Interviewer: The target is ribosome-binding factor A from Verrucomicrobiota: MGERKIRVGELIKRELSMALHGRWRSESVAITLTEVDISPDLKKARVYYSVIGGREMVAKAGKFLMSVRNELRKIIGKNVVIKYTPELHFVYDPSVERGMKILEVLDELEQQEREEYEQTQQDCDGSQHSQDVDEA

The starting design is an 89-residue minibinder: RRERLERAREELRQLLERRDQIGDLVRFMAEQARRFEEDDDGDDDDDDGDDDDDDRIILLIMYIRANQLFNIQTQQEIRISARLRALMR

Predicted starting complex, target first:
């Protein structure tokens, strides 16, 4: 039962990808649809997309997808045999940025570990005349 | 710290699920390309290359983009996994 919703989501993802890159090739060149999550009542579809490029490309992609949303929904209704043609809600997939954030956290933790190692090395190297206690 | 490392490990698991979905898309595009080659076998009268070339170009673009994304996420996963393992020792 739950596997049939996953299958419908895959079909919609494939049909949207074909339509997007077929009819709007120039505008969609940097866009990849990564997942389609269909609501249980099949009335809404969250369409996750990823963008290759910087923040300007992400902004352009969002505006473009909003501008063609209704046309894409019509194409789905024609090409996919389902009881309801769902409303499309495009959601930016931040996975590339999330991966970059993890790498930044690792950079920080590695730098802290390196600094602790260097401090320990310097403390061990302090054998020159430190703390002469008096004599005579 | 260990808490930040555990959080990063969980985020990596979520990223791997997304990458697997892109891998499925890449396989789908490769399969569509094979179907075009099989359909082409008996119909090679038209060397025009007009509308049929558009369909092939679309499939190629889709495949290249999905591959680029998959490669980016795979490189991130490799770098994150190795460094996480070293830090969590």
């Amino acid at each position: 039962m739950g596997e049939r919703k996953i299958r419908v989501g895959e079909l919609i993802k494939r049909e949207l990808s074909m339509a997007l890159h077929g009819r709007w090739r120039s505008e969609s060149v940097a866009i990849t649809l990564t997942e389609v999550d269909i609501s249980p009542d099949l009335k809404k579809a969250r369409v996750y997309y990823s963008v290759i490029g910087g923040r300007e490309m992400v902004a352009k992609a969002g505006k473009f997808l909003m501008s063609v949303r209704n046309e894409l929904r019509k194409i789905i209704g024609k090409n996919v045999v389902i009881k309801y043609t769902p409303e499309l809600h495009f959601v930016y997939d931040p996975s590339v940025e999330r991966g970059m954030k993890i790498l930044e956290v690792l950079d920080e933790l590695e730098q802290q570990e390196r600094e602790e190692y260097e401090q320990t090395q310097q403390d061990c190297d302090g054998s020159q005349h430190s703390q002469d206690v008096d004599e005579a | 710290r260990r808490e930040r490392l555990e959080r990063a490990r969980e985020e990596l698991r979520q990223l791997l699920e997304r990458r697997d979905q892109i891998g499925d898309l890449v396989r789908f595009m490769a399969e569509q390309a094979r179907r075009f080659e099989e359909d082409d076998d008996g119909d090679d009268d038209d060397d025009d290359g007009d509308d049929d070339d558009d369909d092939r170009i679309i499939l190629l673009i889709m495949y290249i983009r999905a591959n680029q994304l998959f490669n980016i996420q795979t490189q991130q996963e490799i770098r994150i996994s190795a460094r996480l393992r070293a830090l969590m020792r």

Where do they meet?

Designer: Two binder helices lie across the target's helical stretches at 13–29 and 95–113 and nearby strand residues, including T32, T34 and E35. All structures and outcomes here are computed, not measured. Each candidate is compared with the reference, the best design so far.

Interviewer: Binder I80 rests against target I102 and L103. Would I80Q mature affinity?

Designer: No, predicted affinity erodes sharply, and the model cannot place the binder confidently. A polar amide probably suits this hydrophobic patch poorly.

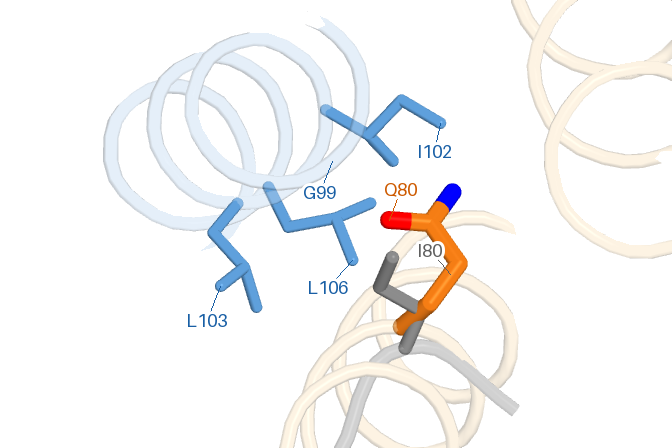
I80Q overlaid on the reference pose near target G99, I102, L103 and L106, with the old side chain gray, the new one orange and target residues blue. Each close-up shows one of several predicted models, with close polar atoms joined by dashes; the discussion ignores those that don't recur across predictions.

Interviewer: Binder L12 grazes target I102, R18 pairs with E35 and D93 and touches Y48, R65 hydrogen-bonds to V29's backbone, and R79 meets L103. Does L12I+R18Q+R65K+R79L reduce affinity?

Designer: Yes, predicted affinity falls steeply, with no reliable pose. Losing the charge at 18 may matter, but four mutations share the blame.

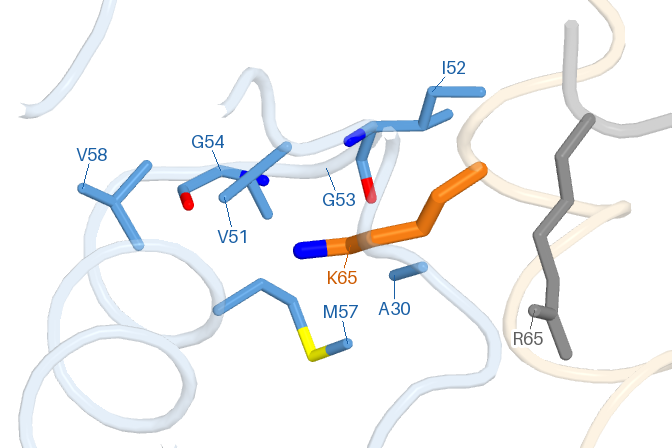
R65K overlaid on the reference pose, with target A30, V51, I52 and neighbors.

Interviewer: Binder L25 brushes target T32 and L33, F28 meets R14, L69 covers T32 and S50, and L87 contacts L106, L109 and E110. Is L25E+F28Y+L69R+L87F bad news for binding?

Designer: Yes, very bad in the prediction, which finds no convincing complex. Burying charges where two leucines sat could be costly.

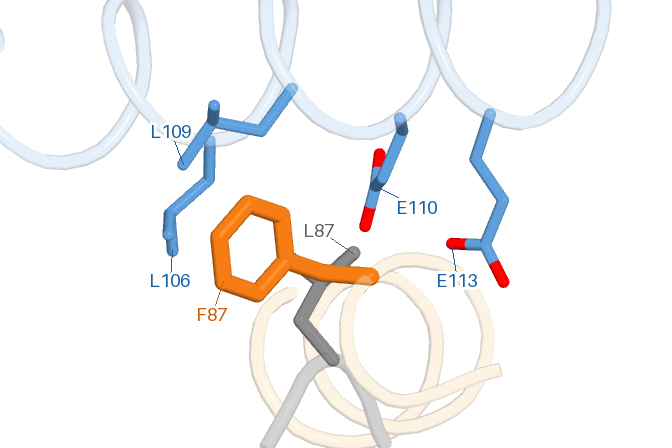
L87F overlaid on the reference pose, with target L106, L109, E110 and E113.

Interviewer: Binder R83 lies against target L106 and forms salt bridges with D107 and E110. Would R83D mature affinity?

Designer: No, computed affinity erodes badly and the placement becomes uncertain. Aspartate likely turns attraction to those two acids into repulsion.

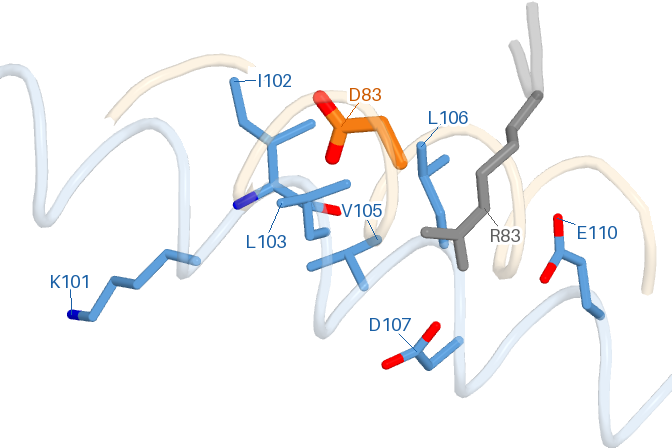
R83D overlaid on the reference pose, with target L106, D107, E110 and neighbors.

Interviewer: Binder R1 and L12 skim target L109 and I102, respectively. R18 holds E35, D93 and Y48, while L59 has no steady partner. Does R1Y+L12E+R18M+L59K reduce affinity?

Designer: Yes, greatly, according to the model, and no trustworthy pose emerges. Methionine cannot make salt bridges, though the new charges at 12 and 59 could also interfere.

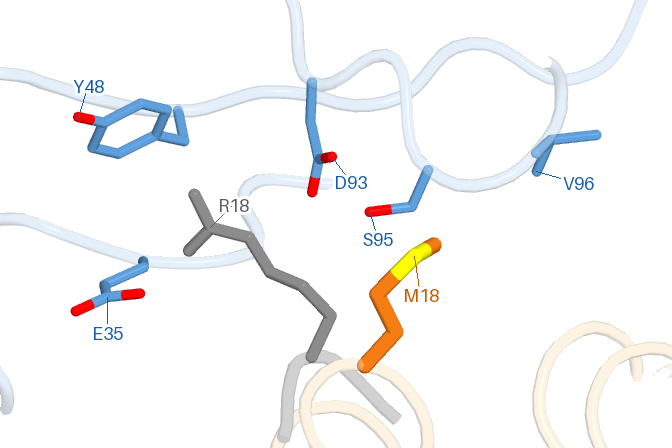
R18M overlaid on the reference pose, with target E35, Y48, D93, S95 and V96.

Interviewer: Binder R18 has those same partners, target E35, D93 and Y48. Is R18K alone bad news?

Designer: No, it's good news for predicted binding, and it becomes the reference. Lysine keeps only the E35 salt bridge. Binder I58 gains target M18, while binder D54 loses its bridge to target R25. Retaining a positive charge plausibly suits the acidic site, but these contacts don't explain the improvement.

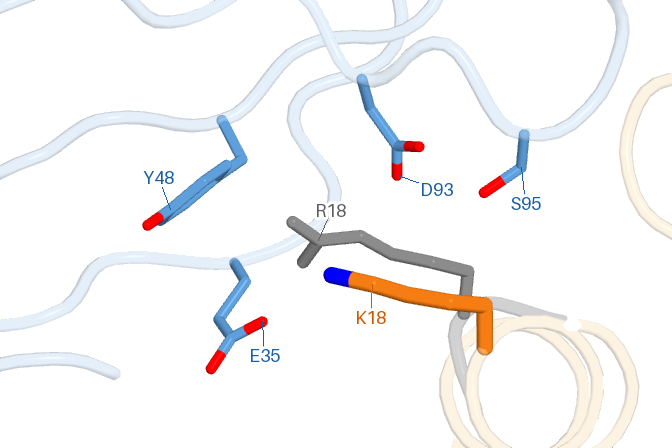
R18K with target E35, Y48, D93 and S95.

Interviewer: Binder K18 pairs with target E35, which Q21 just reaches. R65 bonds to V29, and Q68 touches I52. Would K18N+Q21Y+R65W+Q68I mature affinity?

Designer: No, expected affinity drops heavily, without a dependable pose. Losing the salt bridge or crowding the target backbone with tryptophan could each contribute.

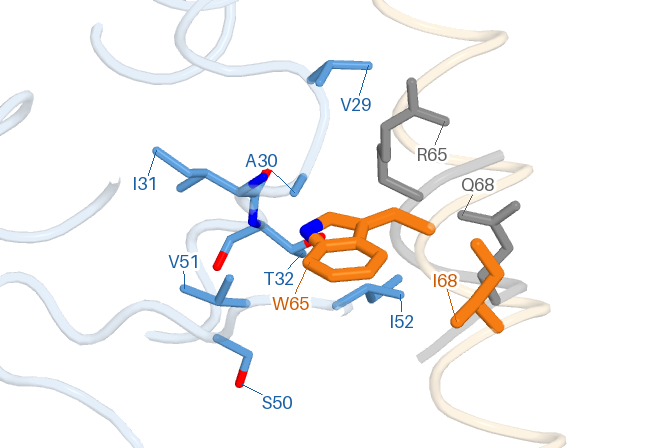
R65W+Q68I overlaid on the reference pose, with target V29, T32, I52 and neighbors.

Interviewer: Binder R65 and Q68 still meet target V29 and I52. Q73 grazes S95 and V96, and L87 leans on L109 and E110. Does R65K+Q68A+Q73E+L87N reduce affinity?

Designer: Yes, the predicted decrease is large, and the docking is unresolved. Alanine and asparagine may give up useful packing, though neither is tested alone.

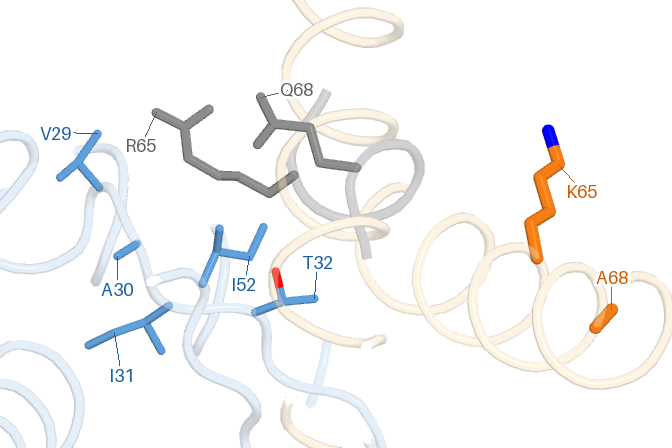
R65K+Q68A overlaid on the reference pose, with target V29, A30, I31, T32 and I52.

Interviewer: Binder R4 pairs with target E108 and touches L109, E11 pairs with R98 and touches I102, and R65 bonds to V29. Is R4N+E11W+R65L bad news?

Designer: Yes, modelled binding is far worse, with no settled arrangement. The new side chains cannot make either salt bridge or the hydrogen bond, and the combined loss may be too much.

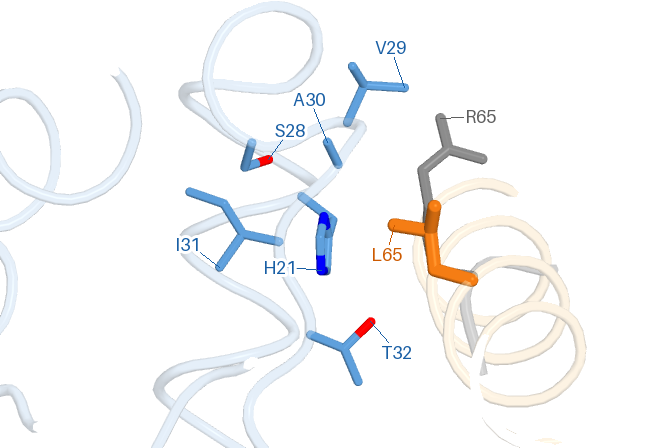
R65L with target H21 and S28 through T32.

Interviewer: Binder A8 hardly reaches target I102, D55 touches M18, L60 has no steady partner, and M62 contacts S17, M18 and H21. Would A8L+D55R+L60A+M62I mature affinity?

Designer: Yes, predicted affinity improves, and all four enter the reference. Binder L8 now nestles against target I102, V105 and L106. Binder R55 and I62 keep their predecessors' contacts, and A60 still has none. Binder R4 loses target L109, and E11 loses its bridge to R98. Leucine filling space along the hydrophobic helix face is a plausible cause, but nothing isolates it.

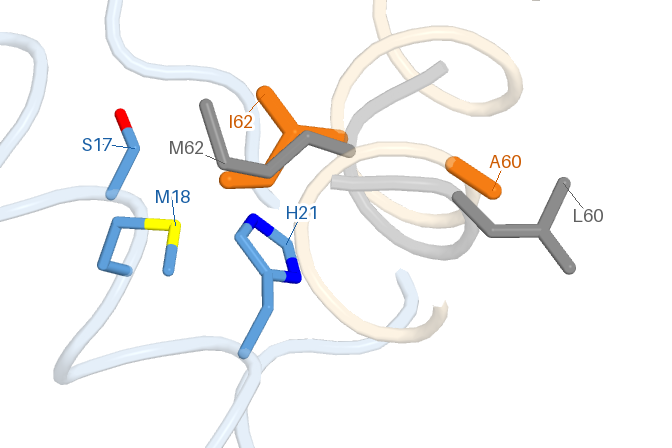
M62I+L60A with target S17, M18 and H21.

Interviewer: Binder R1 now pairs with target E116, E31 has no steady partner, Q68 brushes I52, and I80 contacts I102, L103 and L106. Does R1N+E31D+Q68F+I80W reduce affinity?

Designer: Yes, computed affinity plunges, and the pose is unreliable. Tryptophan may be too large at 80. Alongside I80Q, that suggests both size and polarity matter, although three other mutations cloud the inference.

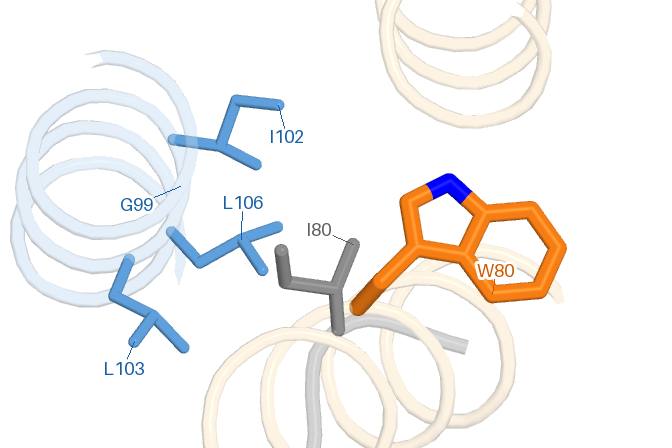
I80W overlaid on the reference pose, with target G99, I102, L103 and L106.

Interviewer: Binder E31 makes no lasting contact, A66 skims target T32, and I72 sits against I52 and V96. Is E31D+A66E+I72V bad news?

Designer: Yes, the prediction is much poorer and offers no credible pose. Valine might leave a gap, or glutamate might fit badly beside target T32.

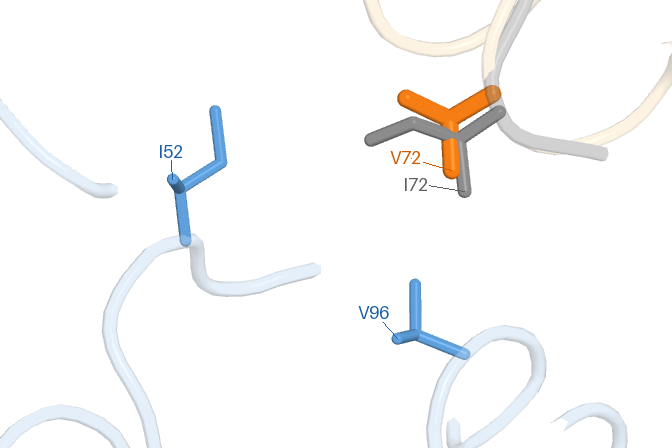
I72V with target I52 and V96.

Interviewer: Binder L12 grazes target I102, R79 touches L103, and L87 meets L109 and E110. Would L12A+R79L+L87A mature affinity?

Designer: No, predicted affinity erodes severely, leaving the binder's position in doubt. Two alanines remove hydrophobic bulk, perhaps weakening both the interface and the binder's own packing.

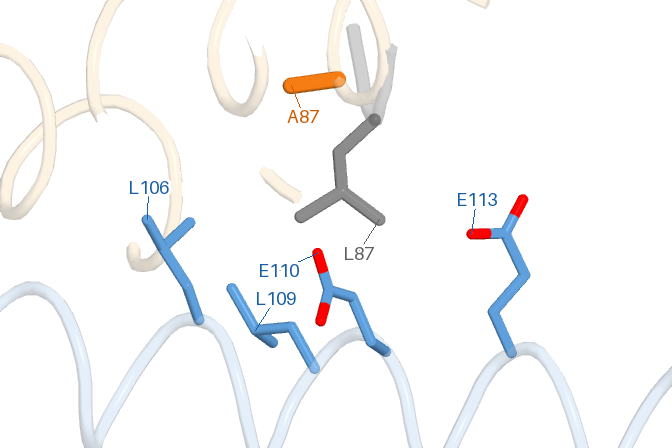
L87A overlaid on the reference pose, with target L106, L109, E110 and E113.

Interviewer: Binder Q21 now has no steady partner, L25 touches target K13, and R65 lies against V29 and bonds to its backbone. Does Q21R+L25F+R65Q reduce affinity?

Designer: No, predicted affinity increases, making this the reference. Binder R21 gains a salt bridge to target E35, and F25 keeps K13. Binder Q65 retains the V29 contacts and adds a hydrogen bond to I31's backbone. One possible cost is that binder K18 now sits near the like-charged target R98.

Glutamine's amide both donates and accepts hydrogen bonds, which may suit this backbone better than the lysine, tryptophan and leucine in earlier candidates. Still, the three mutations share the credit.

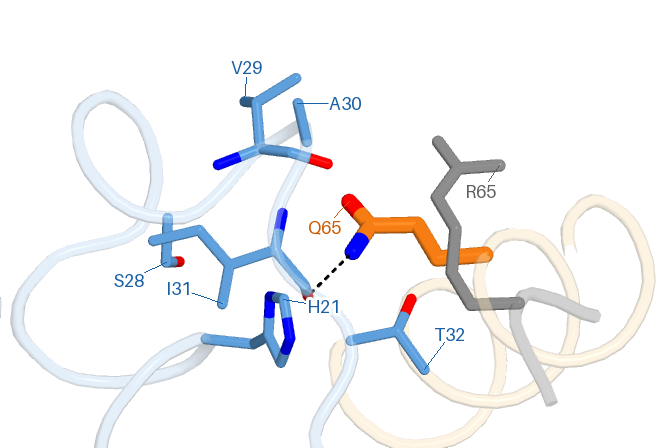
R65Q with target H21 and S28 through T32.

Interviewer: Binder K18 now pairs with target D93, near R98. F28 meets R14, and Q76 touches G99 and bonds to V96's backbone. Is K18F+F28M+Q76L bad news?

Designer: Yes, expected binding is far weaker, with no assured pose. Any relief from repulsion is probably outweighed by the lost salt bridge, hydrogen bond or aromatic contact.

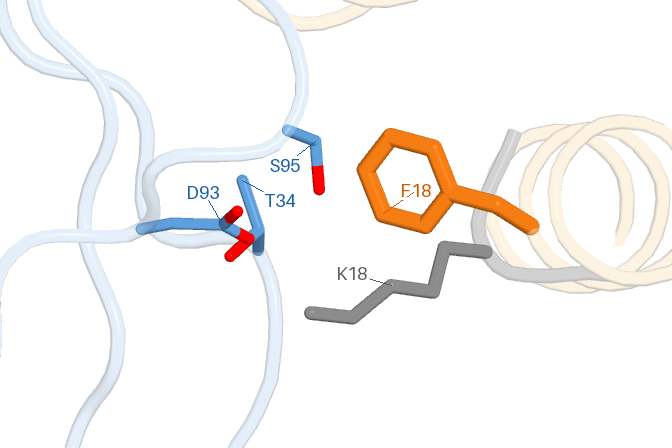
K18F overlaid on the reference pose, with target T34, D93 and S95.

Interviewer: Binder L8 contacts target I102 and V105, L69 covers T32 and S50, and I72 meets I52 and V96. Would L8Q+L69M+I72F mature affinity?

Designer: No, modelled affinity erodes greatly, and no pose is convincing. Glutamine puts polarity against a hydrophobic face, and phenylalanine may overfill its site.

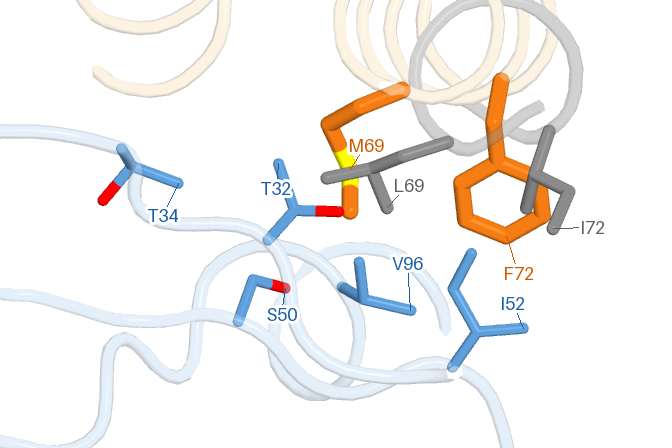
L69M+I72F overlaid on the reference pose, with target T32, T34, S50, I52 and V96.

Interviewer: Which design is best overall?

Designer: The one carrying A8L+R18K+Q21R+L25F+D55R+L60A+M62I+R65Q. Its predicted binding is far better than the start's, and its interface is confidently modelled.

Its sequence is: RRERLERLREELRQLLEKRDRIGDFVRFMAEQARRFEEDDDGDDDDDDGDDDDDRRIILAIIYIQANQLFNIQTQQEIRISARLRALMR

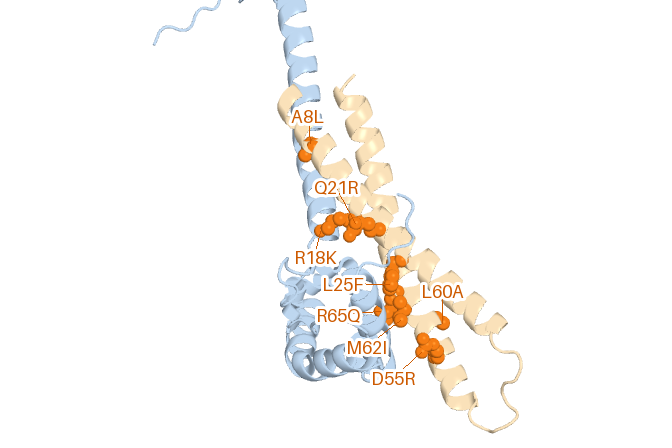
The whole final complex, with the target pale blue, the binder pale orange and side chains that differ from the start as orange spheres.

Interviewer: What does this target want from a binder?

Designer: The predictions favor medium-sized aliphatic side chains at binder 8, 80 and 87, along the target face from I102 to L109. Binder L69 and I72 cover target T32, S50, I52 and V96, while I58 and I62 meet M18 and H21. Phenylalanines at binder 25 and 28 lie against target K13 and R14.

Around that packing, they favor positive charges facing acids: binder K18 with target D93, R21 with E35, R83 with D107 and E110, and R4 with E108. Glutamines at binder 65 and 76 hydrogen-bond to the target backbone.

The clearest things to avoid are a polar residue at 80 and an acid at 83, since I80Q and R83D each fare badly alone. The predictions also disfavor neutralizing 18 or resizing 72 and 87, but that evidence comes only from combined mutations.